Student: What surface does this antibody Fv cover on its target, a TIGR03943 family protein from Sporomusa malonica?

Target: MTDINFTEVMFEVNSFPNDYVGKEIEITGFVLKDSTMTPTHFALAQYVIVCCSADASPYGLVCKYTTDYPADTWLTIRGTIQLEMQQNKNTTVVNVTTAESVPKPARPYIYPSM

Starting design: VH: QVQLQQSDAELVKPGASVKISCKASGYSFNDPGAHWAKQKPEQGLEWIGYIDAILLLAKYNEKFKGKATLTADKSSSTAYMQLNSLTSEDSAVYFCKRQNYFHWGQGTTLTVSS VL: DIQMTQSPASLSVSVGETVTITCRASENLKNALAWYQQKQGKSPQLLVYAASNLGDGVPSRFSGSGSGTQYSLKINSLQSEDFGSYYCQHSRRVPITFGGGTRLEIK

Predicted complex (target, then binder):
């Protein structure tokens, strides 16, 4: 997955999730967790740097899977996109079917072509 | 709980510009984008555009290109819409909605009067 | 652009009646359709998302149905608090468009 491909996929899935419900997706990123996530959920993300900014922002999708991975583990996952609705907030979630550990990339940051 | 707060009502003269804000609180992982819509009195809703707050990438309804400019400040979780070259046709209530949330903000009333 | 034709434009009915509002799209929406209620002077409030799923806190007398290009909102046993305007909205692709609205008045 290239830098352009990752951000394009994230933009489409996050902007128009209904078009992607039930579709399969394969994404690569690192595991990101916060204290509010349940044990079956984690984020799979990459850091995005938008023009001249010193700040990197994590961008990715929430994943649902039975296996728990340590934070900062790099995975390639494959699964099916679904929506979870809670208190009128929908969250795009990947229902993971396969996950495999991969090496951390030499360049673990995405610079979108903008 | 996500809370949306739009800036206060504006009364402005034709030809001026105005910048309306939409602040969200309660987000943690992906700072969501924002949709904007316009509603003239006693009329329906028109979608203006969407901005992704991570990529700082906007898509517009063609009708509003040149009229509206969408921006975002990730550090403050605030989305902005600037309206330029105001005329009486721009008098309306403007709503924001954050990307993963079905609730529209309270609205910002803009009155353009000569 | 996907054109959304909502009907009827207005409707005057009595409390206790059943109302059906329809929304027709020029293309298959693949259930990417929401229904909103808007009281005068207020922001739109979610009723139904993804064509048929009831929003949190929405009374069970509301229901959504349909697929493809034709969708409906049904209100069973209308209550006095249900008057106001109703809109369908697709989220299939850019530009997002709304139906023209239905003004529901209580006799």
């Amino acid at each position: 997955m290239t830098d352009i491909n990752f951000t394009e996929v994230m933009f489409e899935v996050n902007s128009f999730p209904n078009d992607y419900v039930g579709k399969e997706i394969e994404i690569t990123g690192f595991v990101l967790k916060d204290s509010t996530m349940t044990p079956t959920h984690f984020a799979l993300a990459q850091y995005v740097i938008v023009c001249c900014s010193a700040d990197a922002s994590p961008y990715g999708l929430v994943c649902k899977y039975t296996t728990d991975y340590p934070a900062d583990t790099w995975l390639t996952i494959r699964g099916t996109i679904q929506l979870e609705m809670q208190q009128n907030k929908n969250t795009t979630v990947v229902n993971v079917t396969t996950a495999e550990s991969v090496p951390k990339p030499a360049r673990p940051y995405i610079y979108p072509s903008m | 709980q996500v809370q949306l707060q739009q800036s206060d009502a504006e009364l402005v003269k034709p030809g001026a510009s105005v910048k309306i804000s939409c602040k969200a609180s309660g987000y943690s992982f992906n700072d969501p984008g924002a949709h904007w819509a316009k509603q003239k009195p006693e009329q329906g809703l028109e979608w203006i555009g969407y901005i992704d707050a991570i990529l700082l990438l906007a898509k517009y309804n063609e009708k509003f290109k040149g009229k509206a400019t969408l921006t975002a400040d990730k550090s403050s979780s605030t989305a902005y819409m600037q309206l330029n070259s105001l005329t009486s046709e721009d008098s309306a209530v403007y709503f924001c909605k954050r990307q993963n949330y079905f609730h529209w903000g309270q609205g910002t009333t803009l009155t353009v009067s000569s | 652009d996907i054109q959304m034709t909502q009907s009827p434009a207005s409707l005057s009915v009595s409390v206790g009646e059943t109302v059906t509002i329809t929304c027709r799209a020029s293309e298959n929406l693949k259930n990417a359709l929401a229904w909103y209620q808007q009281k005068q002077g207020k922001s739109p409030q979610l009723l139904v998302y993804a064509a048929s799923n009831l929003g949190d806190g929405v009374p069970s007398r509301f229901s959504g149905s349909g697929s493809g290009t034709q969708y409906s909102l049904k209100i069973n046993s209308l209550q006095s608090e249900d008057f106001g305007s109703y809109y369908c909205q697709h989220s299939r692709r850019v530009p997002i468009t709304f139906g023209g609205g239905t003004r529901l008045e209580i006799k």

Tutor: It covers a helical stretch and adjoining loop bearing target Phe11, Phe16 and Asn18, a strand surface around Tyr59, and the region from Met85 to Asn90. Numbering is sequential along each chain. All structures and binding effects here are computed predictions, not experimental findings.

Student: Does heavy-chain Phe29Ala/Asp52Ser/Leu56Glu with light-chain Asp56Tyr bind more tightly than the start?

Tutor: No, it is predicted to bind far less tightly. Originally, heavy-chain Phe29 rests on target Leu32, Ala43 and Pro58, heavy-chain Asp52 hydrogen-bonds to target Tyr59, and heavy-chain Leu56 meets target Val50. Light-chain Asp56 bonds to target Gln87 and Asn88. The variant has no reliable placement, and no single replacement can be blamed.

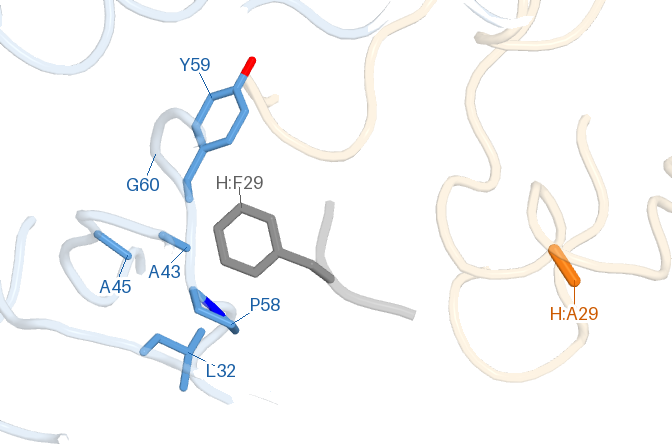
Heavy-chain Phe29Ala overlaid on the earlier pose near target Leu32, Ala43 and Pro58, with the old side chain gray, the new orange and target residues blue. These views use one predicted model apiece and draw its polar contacts as dashes; the text goes by what most predictions agree on, which may be fewer bonds.

Student: Rate light-chain Ala50Ser: helps, hurts, or neutral?

Tutor: Neutral, by prediction, so it is not kept. Alanine only grazes target Asn18, and serine grazes Asn18 and Leu83. The added hydroxyl seems to find no useful partner.

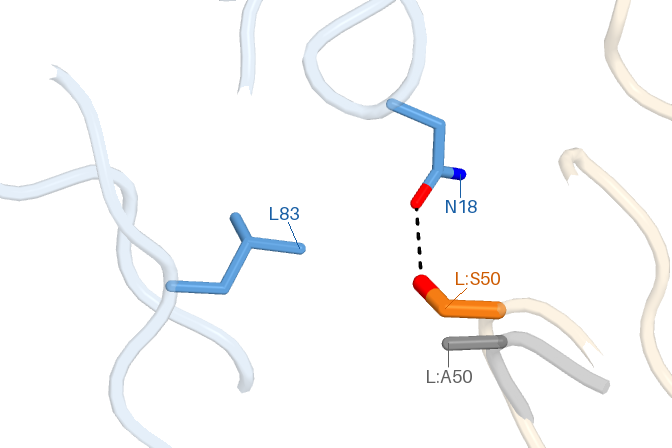
Light-chain Ala50Ser beside target Asn18 and Leu83.

Student: If heavy-chain Ile54Asp/Leu55Glu were the only difference, would binding remain the same?

Tutor: No, predicted binding would fall sharply. Both original side chains lie against target Tyr59, and heavy-chain Leu55 also covers target Thr7 and Phe11. The variant cannot be placed with confidence. Burying carboxylates against this aromatic patch probably costs them water without supplying a countercharge.

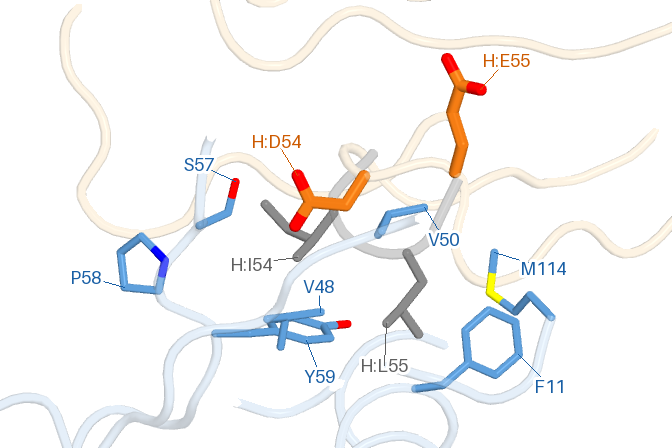
Heavy-chain Ile54Asp/Leu55Glu overlaid on the earlier pose near target Phe11, Val50 and Tyr59.

Student: Is heavy-chain Leu57Arg worth pursuing?

Tutor: Yes, it is predicted to bind far better and becomes the running best. Leucine touches target Phe11; arginine keeps that contact and adds a salt bridge to target Glu8. Its long hydrocarbon stem and charged tip appear to suit a ring beside an acid.

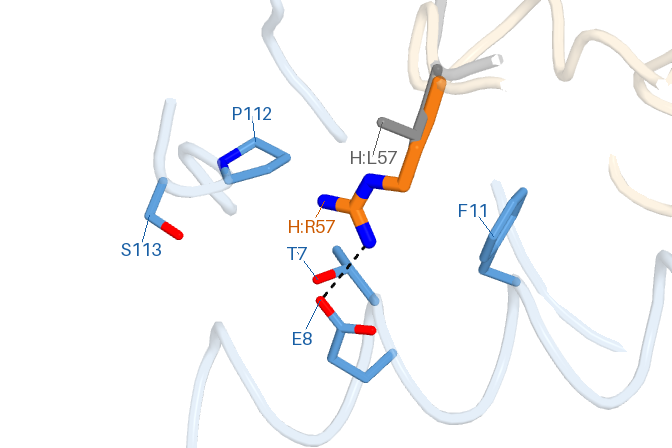
Heavy-chain Leu57Arg with target Thr7, Glu8 and Phe11.

Student: Does heavy-chain Pro32Leu bind more tightly than that running best?

Tutor: No, less tightly in the model. Proline sits against target Asn14 and Tyr59, whereas leucine makes no lasting contact. Nearby heavy-chain Phe29 also loses its backbone hydrogen bond to target Gly60, suggesting that the rigid proline helps shape this loop.

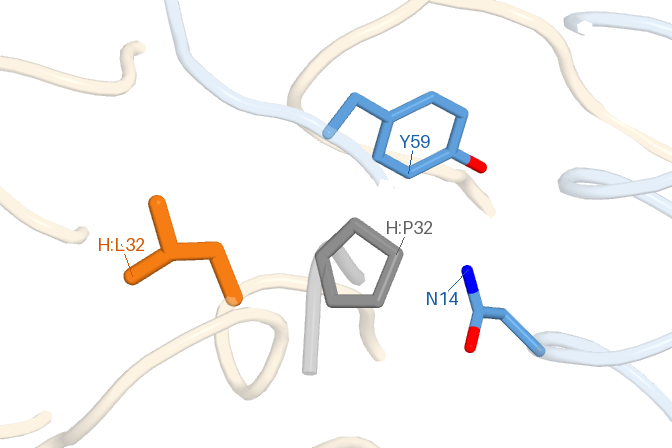
Heavy-chain Pro32Leu with target Asn14 and Tyr59.

Student: Does heavy-chain Tyr50Leu with light-chain Ala50Asp help, hurt, or do neither?

Tutor: It hurts predicted binding. At heavy-chain 50, leucine keeps target Phe11 but exchanges Ser15 for Phe16. The light-chain aspartate trades contact with target Met85 for hydrogen bonds to Asn18 and Asn90. These may not repay the lost ring and altered packing, though the effects are not separated.

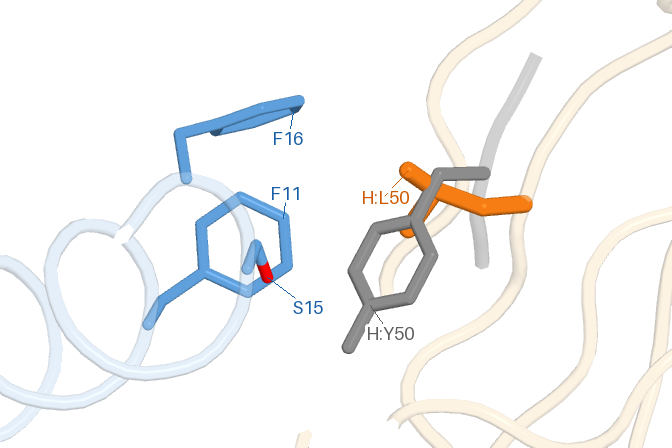
Heavy-chain Tyr50Leu with target Phe11, Ser15 and Phe16.

Student: Would binding stay the same with heavy-chain Asn30Phe/Arg57Ser and light-chain Tyr49Glu/Ser91Leu?

Tutor: No, it is expected to decrease greatly. Heavy-chain Phe30 spreads over the target strands that asparagine only skims, and light-chain Glu49 adds a hydrogen bond to target Asn90. However, heavy-chain Ser57 loses the bridge to target Glu8, and light-chain Leu91 loses hydrogen bonding to target Asn18. Those losses plausibly outweigh the gains.

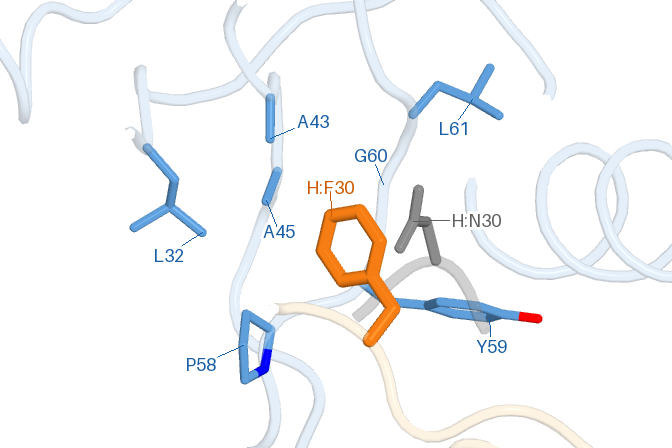
Heavy-chain Asn30Phe near target Ala43, Pro58 and Tyr59, with the old binder overlaid on the new pose.

Student: Is heavy-chain Tyr101Asp with light-chain Val94Gly worth pursuing?

Tutor: Yes, modelled binding improves, and both carry forward. Where tyrosine leans on target Lys89, aspartate forms a salt bridge. Glycine gives up most of valine's contact with target Phe16. The charge pairing is an attractive explanation, but neither replacement is tested alone.

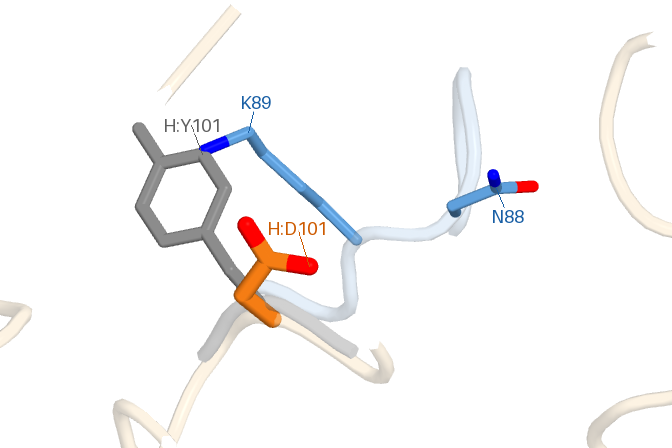
Heavy-chain Tyr101Asp with target Asn88 and Lys89.

Student: Does light-chain Gly94Leu bind more tightly than the running best?

Tutor: No, about as tightly by prediction, so glycine stays. Leucine restores packing against target Phe16, which glycine hardly reaches, but that contact apparently adds little from this position.

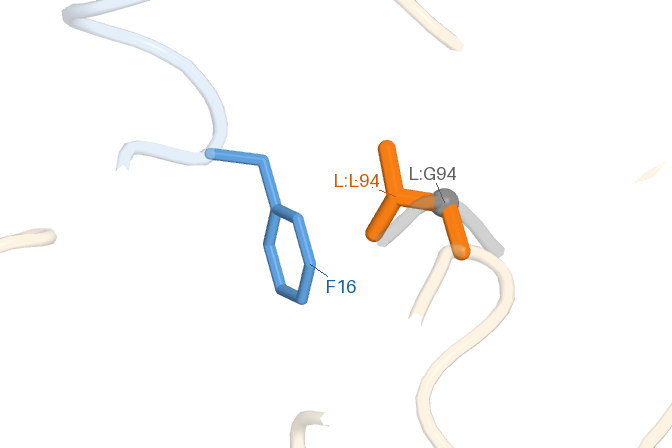
Light-chain Gly94Leu with target Phe16.

Student: How would you rate heavy-chain Asp52Asn/Phe102Met?

Tutor: It hurts predicted binding badly. Asparagine retains aspartate's contact with target Phe11 and hydrogen bond to Tyr59. Methionine keeps the backbone bond to target Asn88 but leaves Lys89 and Asn90 for Met85. These modest shifts do not explain so large a drop; the missing charge or ring could matter.

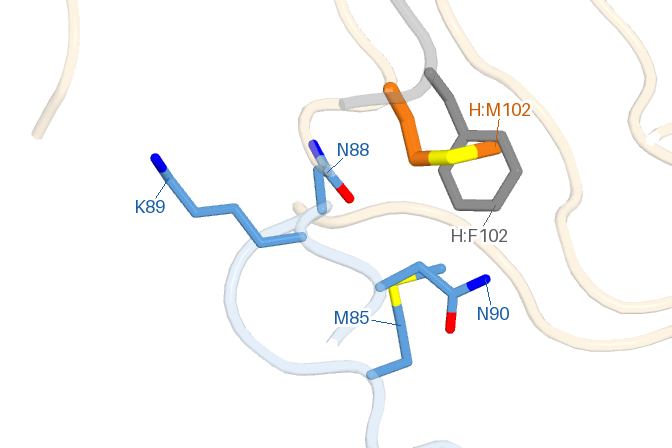
Heavy-chain Phe102Met with target Met85, Asn88, Lys89 and Asn90.

Student: If heavy-chain Phe29Met/Asn100Phe were the only difference, would binding remain the same?

Tutor: Yes, roughly, in the prediction, and the running best stands. Methionine keeps target Ala43 and Tyr59, trading Leu32, Met37 and Val62 for Gly60 and Leu61. Heavy-chain Phe100 preserves the backbone bond to target Asn90 and adds contact with Pro17 and Thr91. Both may be tolerated, or their effects may cancel.

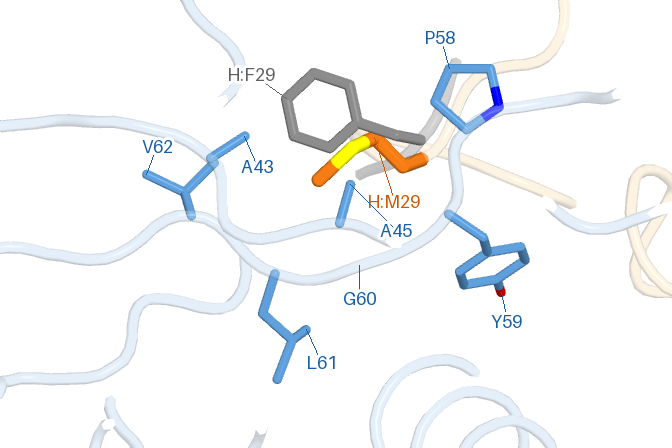
Heavy-chain Phe29Met with target Ala43, Tyr59, Leu61 and Val62.

Student: Is heavy-chain Ser28Thr with light-chain Lys30Tyr/Ser91Asp/Pro95Arg worth pursuing?

Tutor: Yes, this design is predicted to bind better and becomes the running best. Light-chain Asp91 hydrogen-bonds to target Asn18, as serine does, and also presses against Phe16 and Asn18. Light-chain Arg95 just brushes target Phe16, while heavy-chain 28 and light-chain 30 have no stable contact before or after. The contacts point toward the aspartate without isolating it.

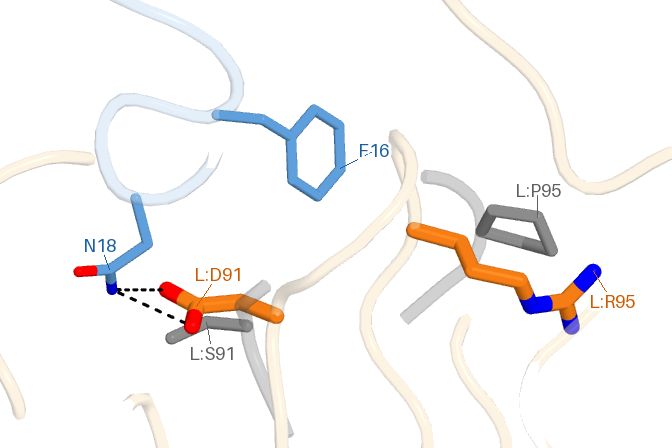
Light-chain Ser91Asp/Pro95Arg with target Phe16 and Asn18.

Student: Does light-chain Asp91Val tighten binding?

Tutor: No, computed binding is far weaker. Valine still touches target Asn18 but cannot hydrogen-bond through its side chain, and the contact with target Phe16 disappears. This suggests that the site needs a polar partner.

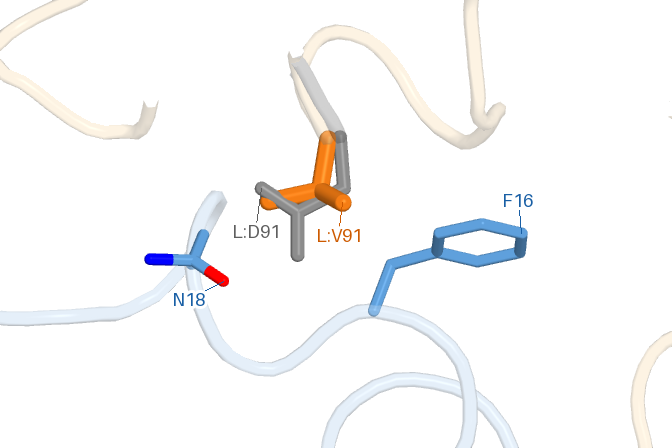
Light-chain Asp91Val with target Phe16 and Asn18.

Student: Rate heavy-chain Arg57Leu with light-chain Asp91Ser: helps, hurts, or neutral?

Tutor: Hurts, according to the prediction. Leucine keeps target Phe11 but forfeits the bridge to Glu8. Serine keeps a hydrogen bond to target Asn18 but loses aspartate's packing. That fits arginine's earlier benefit, though serine's share is unknown.

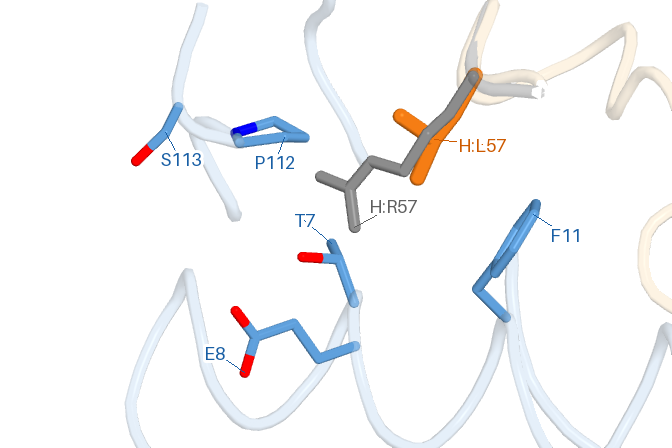
Heavy-chain Arg57Leu with target Thr7, Glu8 and Phe11.

Student: With only heavy-chain Phe102Tyr changed, would binding remain the same?

Tutor: Yes, it is expected to stay about level, so phenylalanine remains. Either ring lies against target Met85 and Asn90. Tyrosine adds a hydrogen bond to that asparagine, perhaps merely replacing one with water.

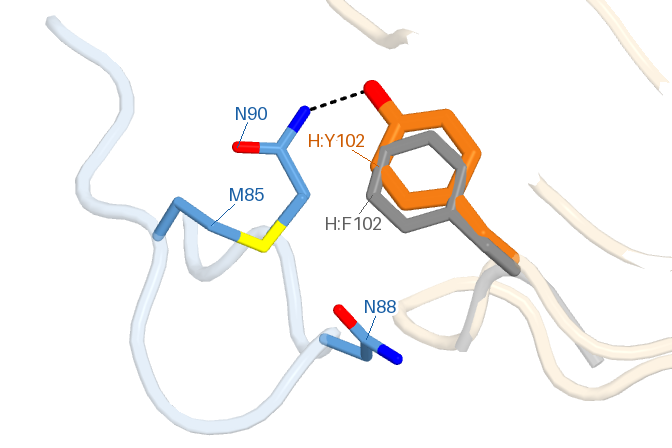
Heavy-chain Phe102Tyr with target Met85, Asn88 and Asn90.

Student: Is heavy-chain Asp52Ala with light-chain Ala32Pro/Tyr49Leu/Gly94Glu worth pursuing?

Tutor: No, it is modelled to bind worse. Heavy-chain Ala52 keeps target Phe11 but loses the hydrogen bond to Tyr59, and light-chain Pro32 has less contact with target Asn18 than alanine has. Light-chain Leu49 still meets target Met85, while light-chain Glu94 exchanges a backbone bond to target Asp19 for contact with Phe16. The lost bonds may contribute, but no one cause is established.

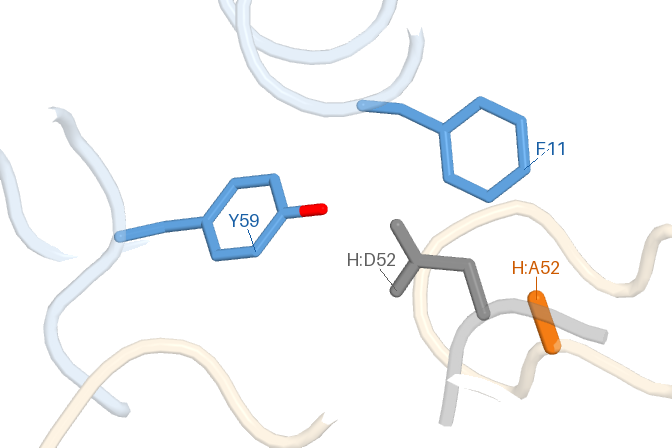
Heavy-chain Asp52Ala with target Phe11 and Tyr59.

Student: Which design is best overall?

Tutor: The one carrying heavy-chain Ser28Thr/Leu57Arg/Tyr101Asp and light-chain Lys30Tyr/Ser91Asp/Val94Gly/Pro95Arg. It is predicted to bind far better than the start, with a confidently modelled interface.

Final design: VH: QVQLQQSDAELVKPGASVKISCKASGYTFNDPGAHWAKQKPEQGLEWIGYIDAILLRAKYNEKFKGKATLTADKSSSTAYMQLNSLTSEDSAVYFCKRQNDFHWGQGTTLTVSS VL: DIQMTQSPASLSVSVGETVTITCRASENLYNALAWYQQKQGKSPQLLVYAASNLGDGVPSRFSGSGSGTQYSLKINSLQSEDFGSYYCQHDRRGRITFGGGTRLEIK

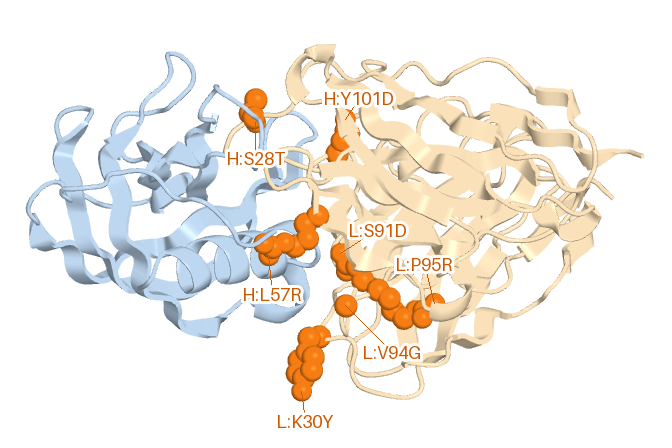
The whole final complex, with the target pale blue, the binder pale orange and side chains that differ from the start as orange spheres.

Student: What does this target want from a binder?

Tutor: Most clearly, the predictions favor arginine at heavy-chain 57, spanning target Phe11 and Glu8, and a small hydrogen-bonding residue at light-chain 91, probably best aspartate, facing target Asn18. They also favor proline at heavy-chain 32, against target Asn14 and Tyr59.

Combined replacements give softer support to bulky hydrophobic residues at heavy-chain 29, 54 and 55 around target Tyr59, aspartate at heavy-chain 52, and aromatic rings at heavy-chain 50 and 102. Aspartate at heavy-chain 101 may help, although its bridge to target Lys89 is not among the final contacts.

The predictions argue against putting acids at both heavy-chain 54 and 55, placing a hydrophobic residue at light-chain 91, or giving up the bridge to target Glu8. Extra contact alone, as from light-chain Leu94 or heavy-chain Tyr102, brings no predicted gain.